The binder covered a largely hydrophobic surface of a Streptomyces GIY-YIG domain-containing protein, where helices with scattered charged side chains flanked an exposed strand. All structures and outcomes here were computed rather than measured, with each substitution judged by the quality of the predicted interface.

Target: MPRDLDDRPTALYRLRDDASRLLYVGITTDPEERFRQHASLSPWWSLVTDRSIEWHTTRPSAEEAEGIAIRDEAPLYNRAGSGGPDAVAADFPVGEEVSISQLRARLADVVHASAVGGQITFITKNGRPFVAFVPVDVAEAHEAKQTA

Starting minibinder: DPDEDFEEFAEILEEAVRPDRREEVLSSLSPERREELRKAPPSFVYVPPGSPDGSDAFSREERERLIKIAEELSGVFGTRFVLVFRSASEAEQ

Modelled complex:
Amino acid sequence: MPRDLDDRPTALYRLRDDASRLLYVGITTDPEERFRQHASLSPWWSLVTDRSIEWHTTRPSAEEAEGIAIRDEAPLYNRAGSGGPDAVAADFPVGEEVSISQLRARLADVVHASAVGGQITFITKNGRPFVAFVPVDVAEAHEAKQTA
Amino acid sequence: DPDEDFEEFAEILEEAVRPDRREEVLSSLSPERREELRKAPPSFVYVPPGSPDGSDAFSREERERLIKIAEELSGVFGTRFVLVFRSASEAEQ
């Protein structure tokens, strides 16, 4: 990587919804361009109601802060890149993705991640979420929204 | 094709509940993780609503098949499986 790219001011950004849930953390040298990309490619973009930007003087500084934020703050969508959501993804905006073909070998891990780890796992076919494994507290929160 | 996706998903789960497959299914979990799962709260599987024309995602027969599978999976993993079926009528008609 060129040294001048490493020296460029780089923004760490956080995107939140109207419930202040942290949706996404990323870095960019151009937030306006990056947000246009998200609006085009990221199905969760319609949930964003708040944006914060923290400028770092160098890219390595921003990269370190990004890694810490993703690890410590657990943003909902930092597995982006799978394309638009299906109805399951609209109900549960966070989760890991496992294809149907991978599920055969990974079923026990998926069940453990949901029941013990508190994760949502989307089972996908051709990049499209088909069903979701969810922990009980997520299921209860979702059912409360359906009855309100 | 949603019907092929359901069939593939159901077959994976049905294979997982076979007595001769139980150890293979659990082999990815260490004994410690198996114990964590046994103590864990219920797992839930959410299925999307059907097409925009108001049809359910799964037929009655498909739902009955998954309910039976979920009961058997509870025995395999030592935690309760709960299936949640979303209908198109819940998506506001």

Residues numbered 100 or above are the target's; lower numbers are the binder's unless marked otherwise. Each mutant was compared with its parent, the best design up to that point.

## Mutant 1

Glutamate in place of Pro41 left computed binding about level. The loop proline had rested against target Val136, whereas glutamate found no lasting partner and the binder shifted. That contact appeared dispensable, but the parent was kept.

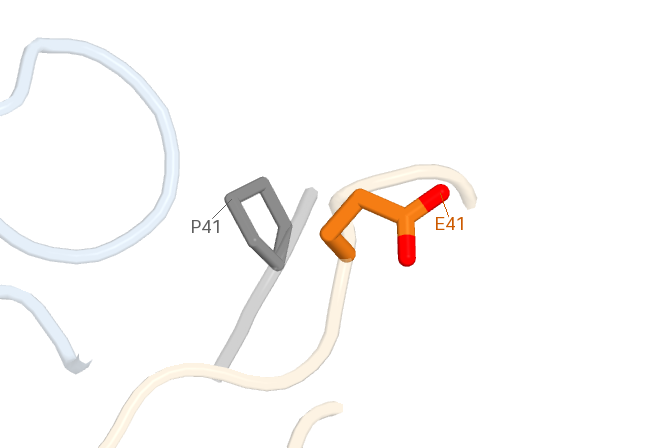
Glutamate in place of Pro41, with the old side chain gray and the new orange; target residues, elsewhere blue, were too distant to draw. Only one of the repeated predictions is pictured each time, with dashes for its possible hydrogen bonds; only those that persist from model to model count as bonds in the text.

## Mutant 2

Alanine in place of Pro42 and leucine in place of Pro48 made little difference to computed binding. Loop residue Pro48 had lain against target Val88, Phe130 and Val131; leucine only grazed Phe130. Position 42 stayed marginal to the interface. Neither substitution was adopted.

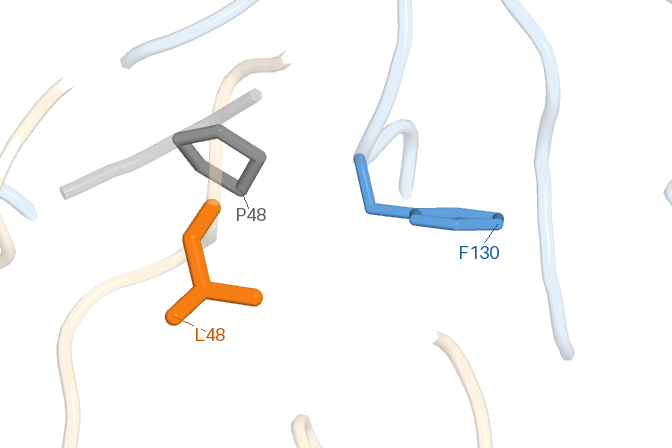
Leucine in place of Pro48, beside target Phe130.

## Mutant 3

With arginine in place of Phe6 and tyrosine in place of Phe9, computed binding held steady and the parent stayed. In the first helix, tyrosine preserved the ring's contacts with Leu103, Phe130, Val131 and Phe133, suggesting room for a hydroxyl. Position 6 still merely brushed Phe130.

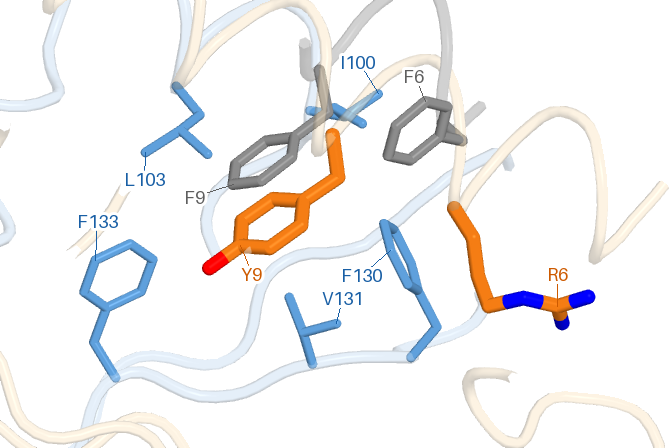
Arginine and tyrosine in place of Phe6 and Phe9, with target Leu103, Phe130 and Phe133.

## Mutant 4

Tryptophan in place of Phe9 and phenylalanine in place of Tyr46 sent computed binding down. The bulkier tryptophan reached Ile100 but left Leu103 and Phe133. Strand residue 46 kept its backbone bond to Ala132, but lost hydrogen bonds to Ala139 and Glu143 and much of its packing. Either change could have been responsible.

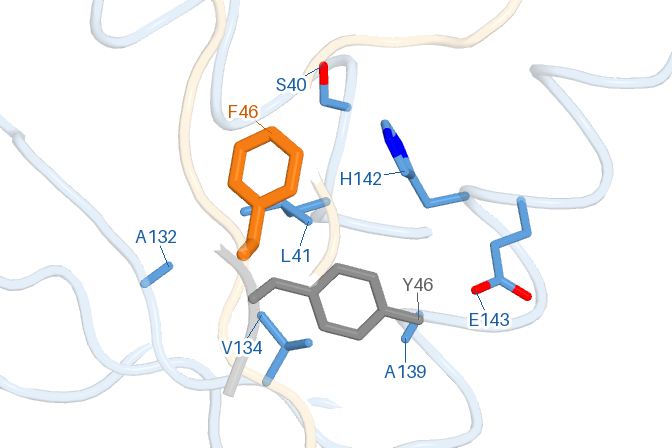
Phenylalanine in place of Tyr46, with target Ala132, Ala139, His142 and Glu143.

## Mutant 5

Computed binding went down with serine in place of Asp5 and tyrosine in place of Phe9. Serine still touched Lys125 and Phe130, while tyrosine this time lost Phe133. Since Tyr9 had been tolerated earlier, removing a negative charge near Lys125 was a plausible cause.

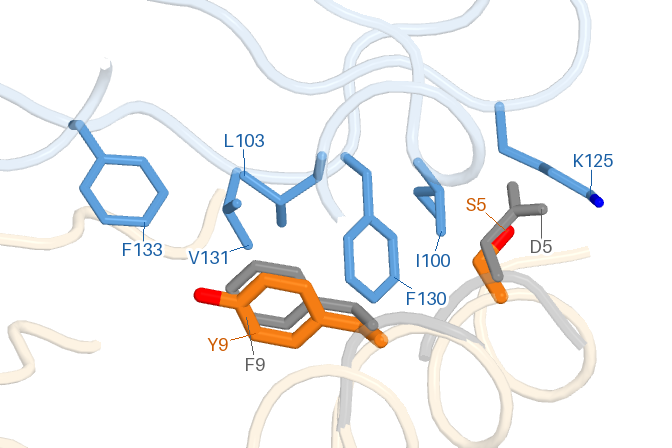
Serine and tyrosine in place of Asp5 and Phe9, with target Lys125, Phe130 and Phe133.

## Mutant 6

Glycine in place of Ala16 and serine in place of Pro48 lowered computed binding. Serine surrendered the proline's packing, but leucine had done so without evident cost. Glycine, which like alanine only skimmed Leu107, may have loosened the first helix.

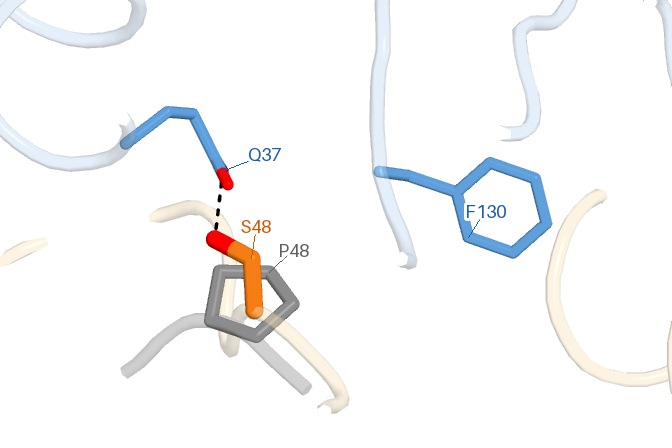
Serine in place of Pro48, with target Gln37 and Phe130.

## Mutant 7

With valine in place of Ile12 and alanine in place of Pro42, computed binding went up. The smaller valine kept the first helix against Leu103 and Arg104 but released Ile100. Ala42 made only glancing contacts, yet its strand shifted, with Ser43 taking over Phe44's backbone hydrogen bond to Val134. Credit could not be divided, and both substitutions entered the parent.

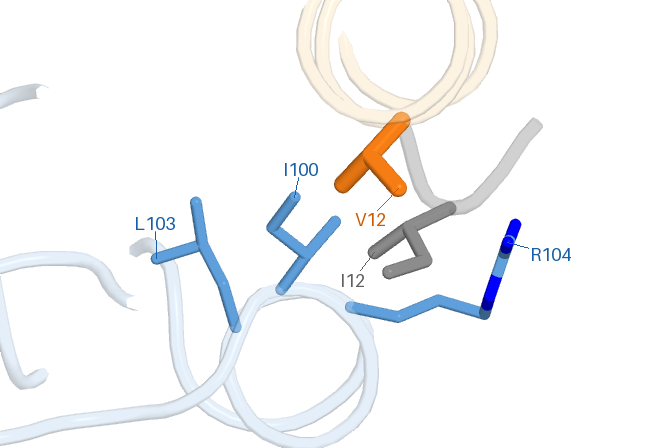
Valine in place of Ile12, with target Ile100, Leu103 and Arg104.

## Mutant 8

Tyrosine in place of Arg33 and serine in place of Val45 brought computed binding down. Helical position 33 still met His112, but strand position 45 lost its backbone hydrogen bond to Ala132. Serine favors strands less than valine does, which may have weakened the pairing.

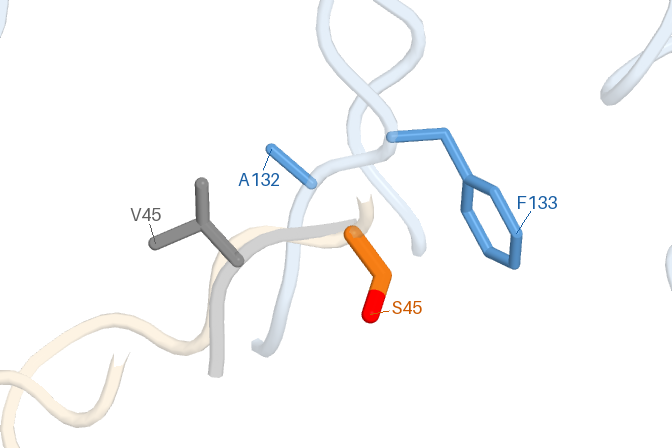
Serine in place of Val45, with target Ala132 and Phe133.

## Mutant 9

Methionine in place of both Phe9 and Leu37 drove computed binding far down. In the third helix, Met37 retained Val111 and His112. Met9 gained Ile100 but lost Leu103 and Ile123, and Ser43's backbone pairing with Val134 broke as the binder moved. The missing aromatic ring was the likelier cause, though it was not tested alone.

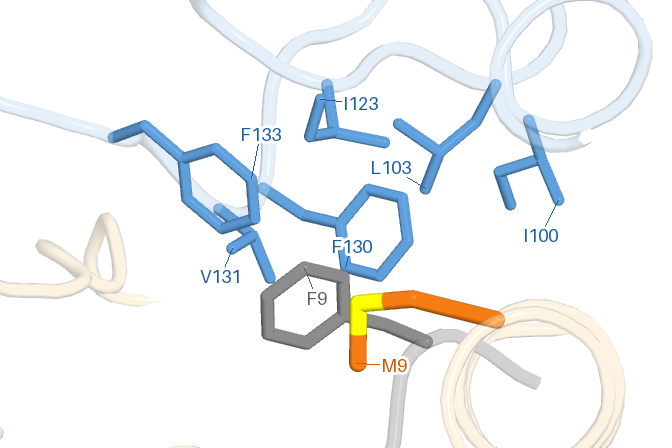
Methionine in place of Phe9, with target Ile100, Leu103, Ile123 and Phe130.

## Mutant 10

With methionine in place of Ala16 and tyrosine in place of Val84, computed binding fell. Met16 reached Arg104 and Leu107, while Tyr84, on the second strand, traded Ala139 for His142 and Glu143. Elsewhere, contacts from Ser28, Leu29 and Ser43 disappeared, so the added bulk may have disturbed the fit.

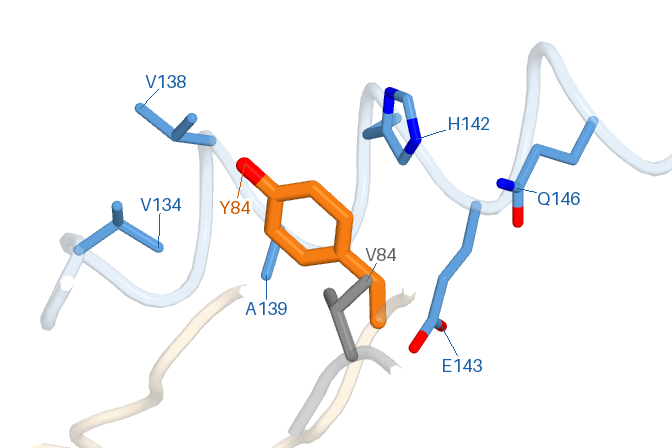
Tyrosine in place of Val84, with target Ala139, His142 and Glu143.

## Mutant 11

Tyrosine in place of Pro2 and valine in place of Ser43 raised computed binding. Valine exchanged serine's hydrogen bonds to Val134 for nonpolar contact with Ala115 and Phe133, and Phe44 regained its backbone bond to Val134. Tyr2 only brushed Phe130, so a better seated strand was the likelier, unproven, explanation. Both were carried forward.

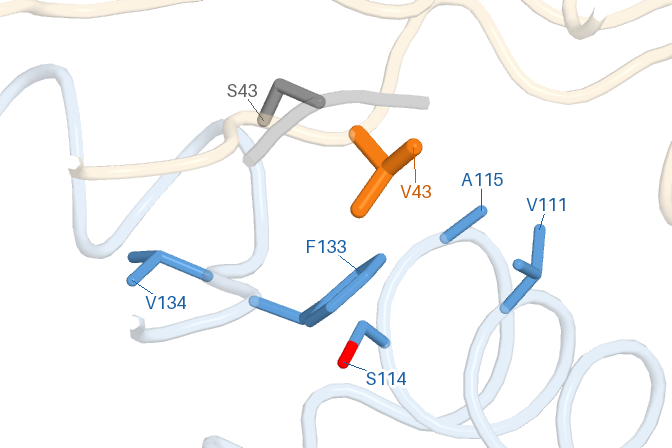
Valine in place of Ser43, with target Ala115, Phe133 and Val134.

## Mutant 12

Arginine in place of Ser28 took computed binding down. This loop's hydrogen bond to Asp109 became a salt bridge, with added contact to Ala108. These seemingly favorable changes did not explain the decline.

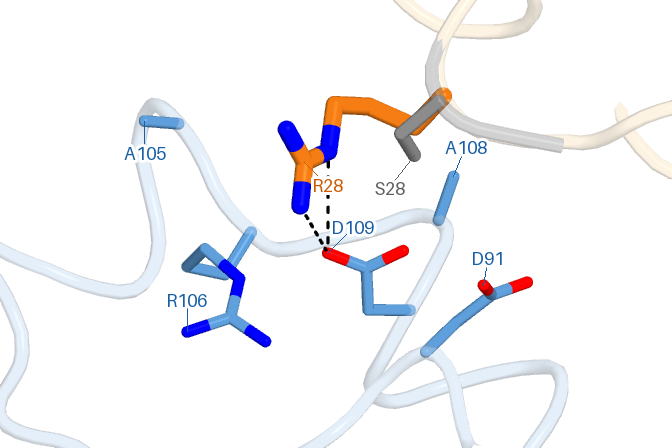
Arginine in place of Ser28, with target Ala108 and Asp109.

## Mutant 13

With phenylalanine in place of Val47, computed binding went up. Valine had lacked a steady partner, whereas the larger ring reached from the strand to Val131. Covering this hydrophobic surface apparently outweighed Pro48's lost contact with target Val88, and the mutant became the parent.

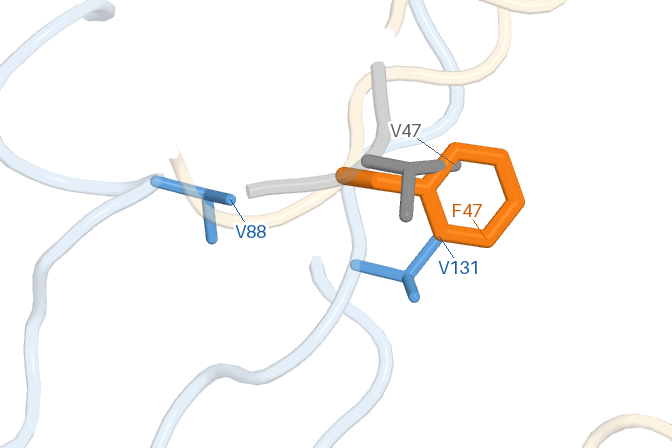
Phenylalanine in place of Val47, with target Val88 and Val131.

## Mutant 14

Arginine in place of Ser28 and glutamate in place of Ser87 sent computed binding sharply down. Arginine again paired with Asp109, and loop position 87 had no stable contact before or after. Tyr46 lost its contact with target Phe92 and its hydrogen bond to Glu143, suggesting an indirect disturbance.

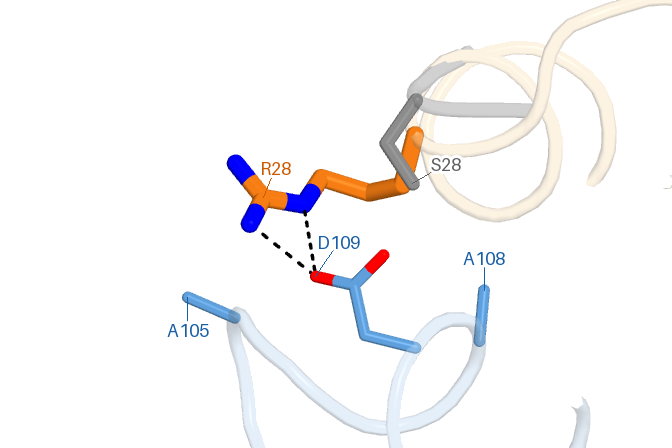
Arginine in place of Ser28, with target Ala105, Ala108 and Asp109.

## Mutant 15

Asparagine in place of Val43 and alanine in place of Phe44 reduced computed binding. The polar asparagine lost Phe133, and alanine gave up the ring's packing against Val134, Val136 and Ala139. The backbone bond to Val134 survived, implying that strand pairing needed support from nonpolar side chains.

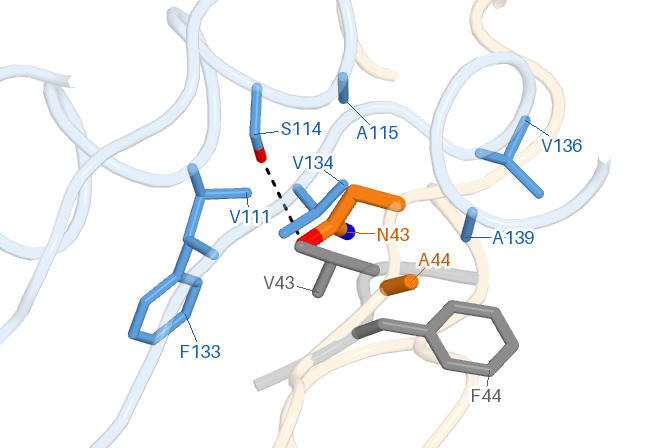
Asparagine and alanine in place of Val43 and Phe44, with target Ala115, Phe133, Val134 and Val136.

## Mutant 16

Glutamate in place of Arg33 left computed binding essentially unchanged and was not adopted. Both side chains leaned from the third helix onto His112, so charge seemed to matter little there.

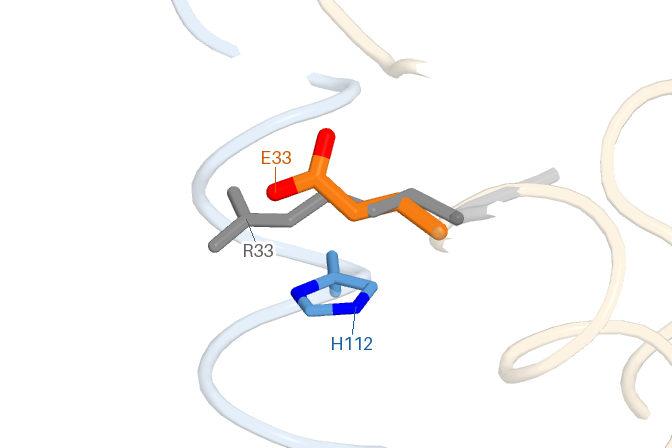
Glutamate in place of Arg33, beside target His112.

## Mutant 17

Arginine in place of Ser28, now alone in the Phe47 parent, scarcely moved computed binding. The salt bridge to Asp109 again brought no benefit, and serine stayed. By comparison, the steep fall in mutant 14 pointed to Glu87, alone or together with arginine.

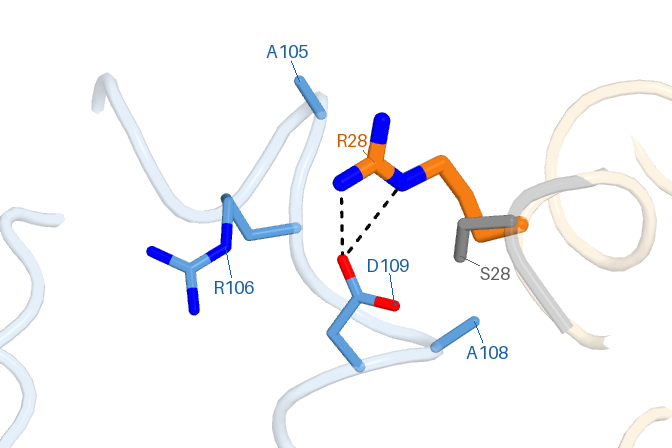
Arginine in place of Ser28, with target Arg106, Ala108 and Asp109.

## Mutant 18

With alanine in place of Pro52 and lysine in place of Arg86, computed binding stayed much the same. Loop position 52 made no lasting contact, while loop position 86 switched its salt bridge from target Asp91 to Glu143, perhaps an even exchange. The parent was retained.

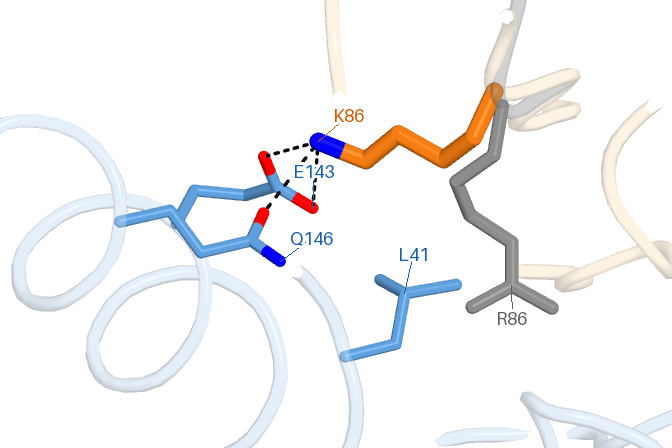
Lysine in place of Arg86, with target Leu41, Glu143 and Gln146.

## The final design and its surface

Mutant 13 was the best design, with computed binding far above the start. It carried Tyr2, Val12, Ala42, Val43 and Phe47.

Final sequence: DYDEDFEEFAEVLEEAVRPDRREEVLSSLSPERREELRKAPAVFVYFPPGSPDGSDAFSREERERLIKIAEELSGVFGTRFVLVFRSASEAEQ

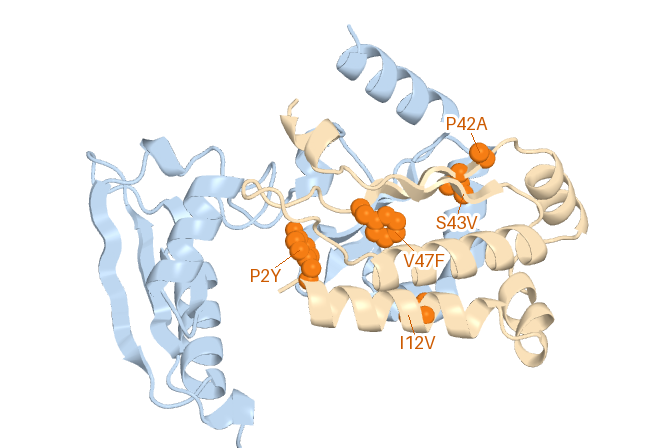
The final complex, with the target pale blue, the binder pale orange and substituted side chains as orange spheres.

The predictions favored a hydrophobic binder strand, paired with target Val134 and Ala132 through the backbones of Phe44 and Tyr46. Valine suited positions 43 and 45, and aromatic rings suited 44, 46 and 47, with Tyr46 also hydrogen bonding to Glu143. Only Phe47 was shown to help on its own.

On the first helix, they favored phenylalanine or tyrosine at position 9 and a compact nonpolar residue at 12, bordered by Asp5, Glu8 and Glu15 facing target Lys125 and Arg104. Leu29, Leu37 and Phe77 covered the target helix around Ala108 and Val111.

Changes to avoid, mostly inferred from double mutants, included polar residues at 43 or 45, alanine at 44, loss of Tyr46's hydroxyl, methionine or tryptophan at 9, and glutamate at 87. A new salt bridge from position 28 never raised computed binding, whereas extending the strand's nonpolar cover did.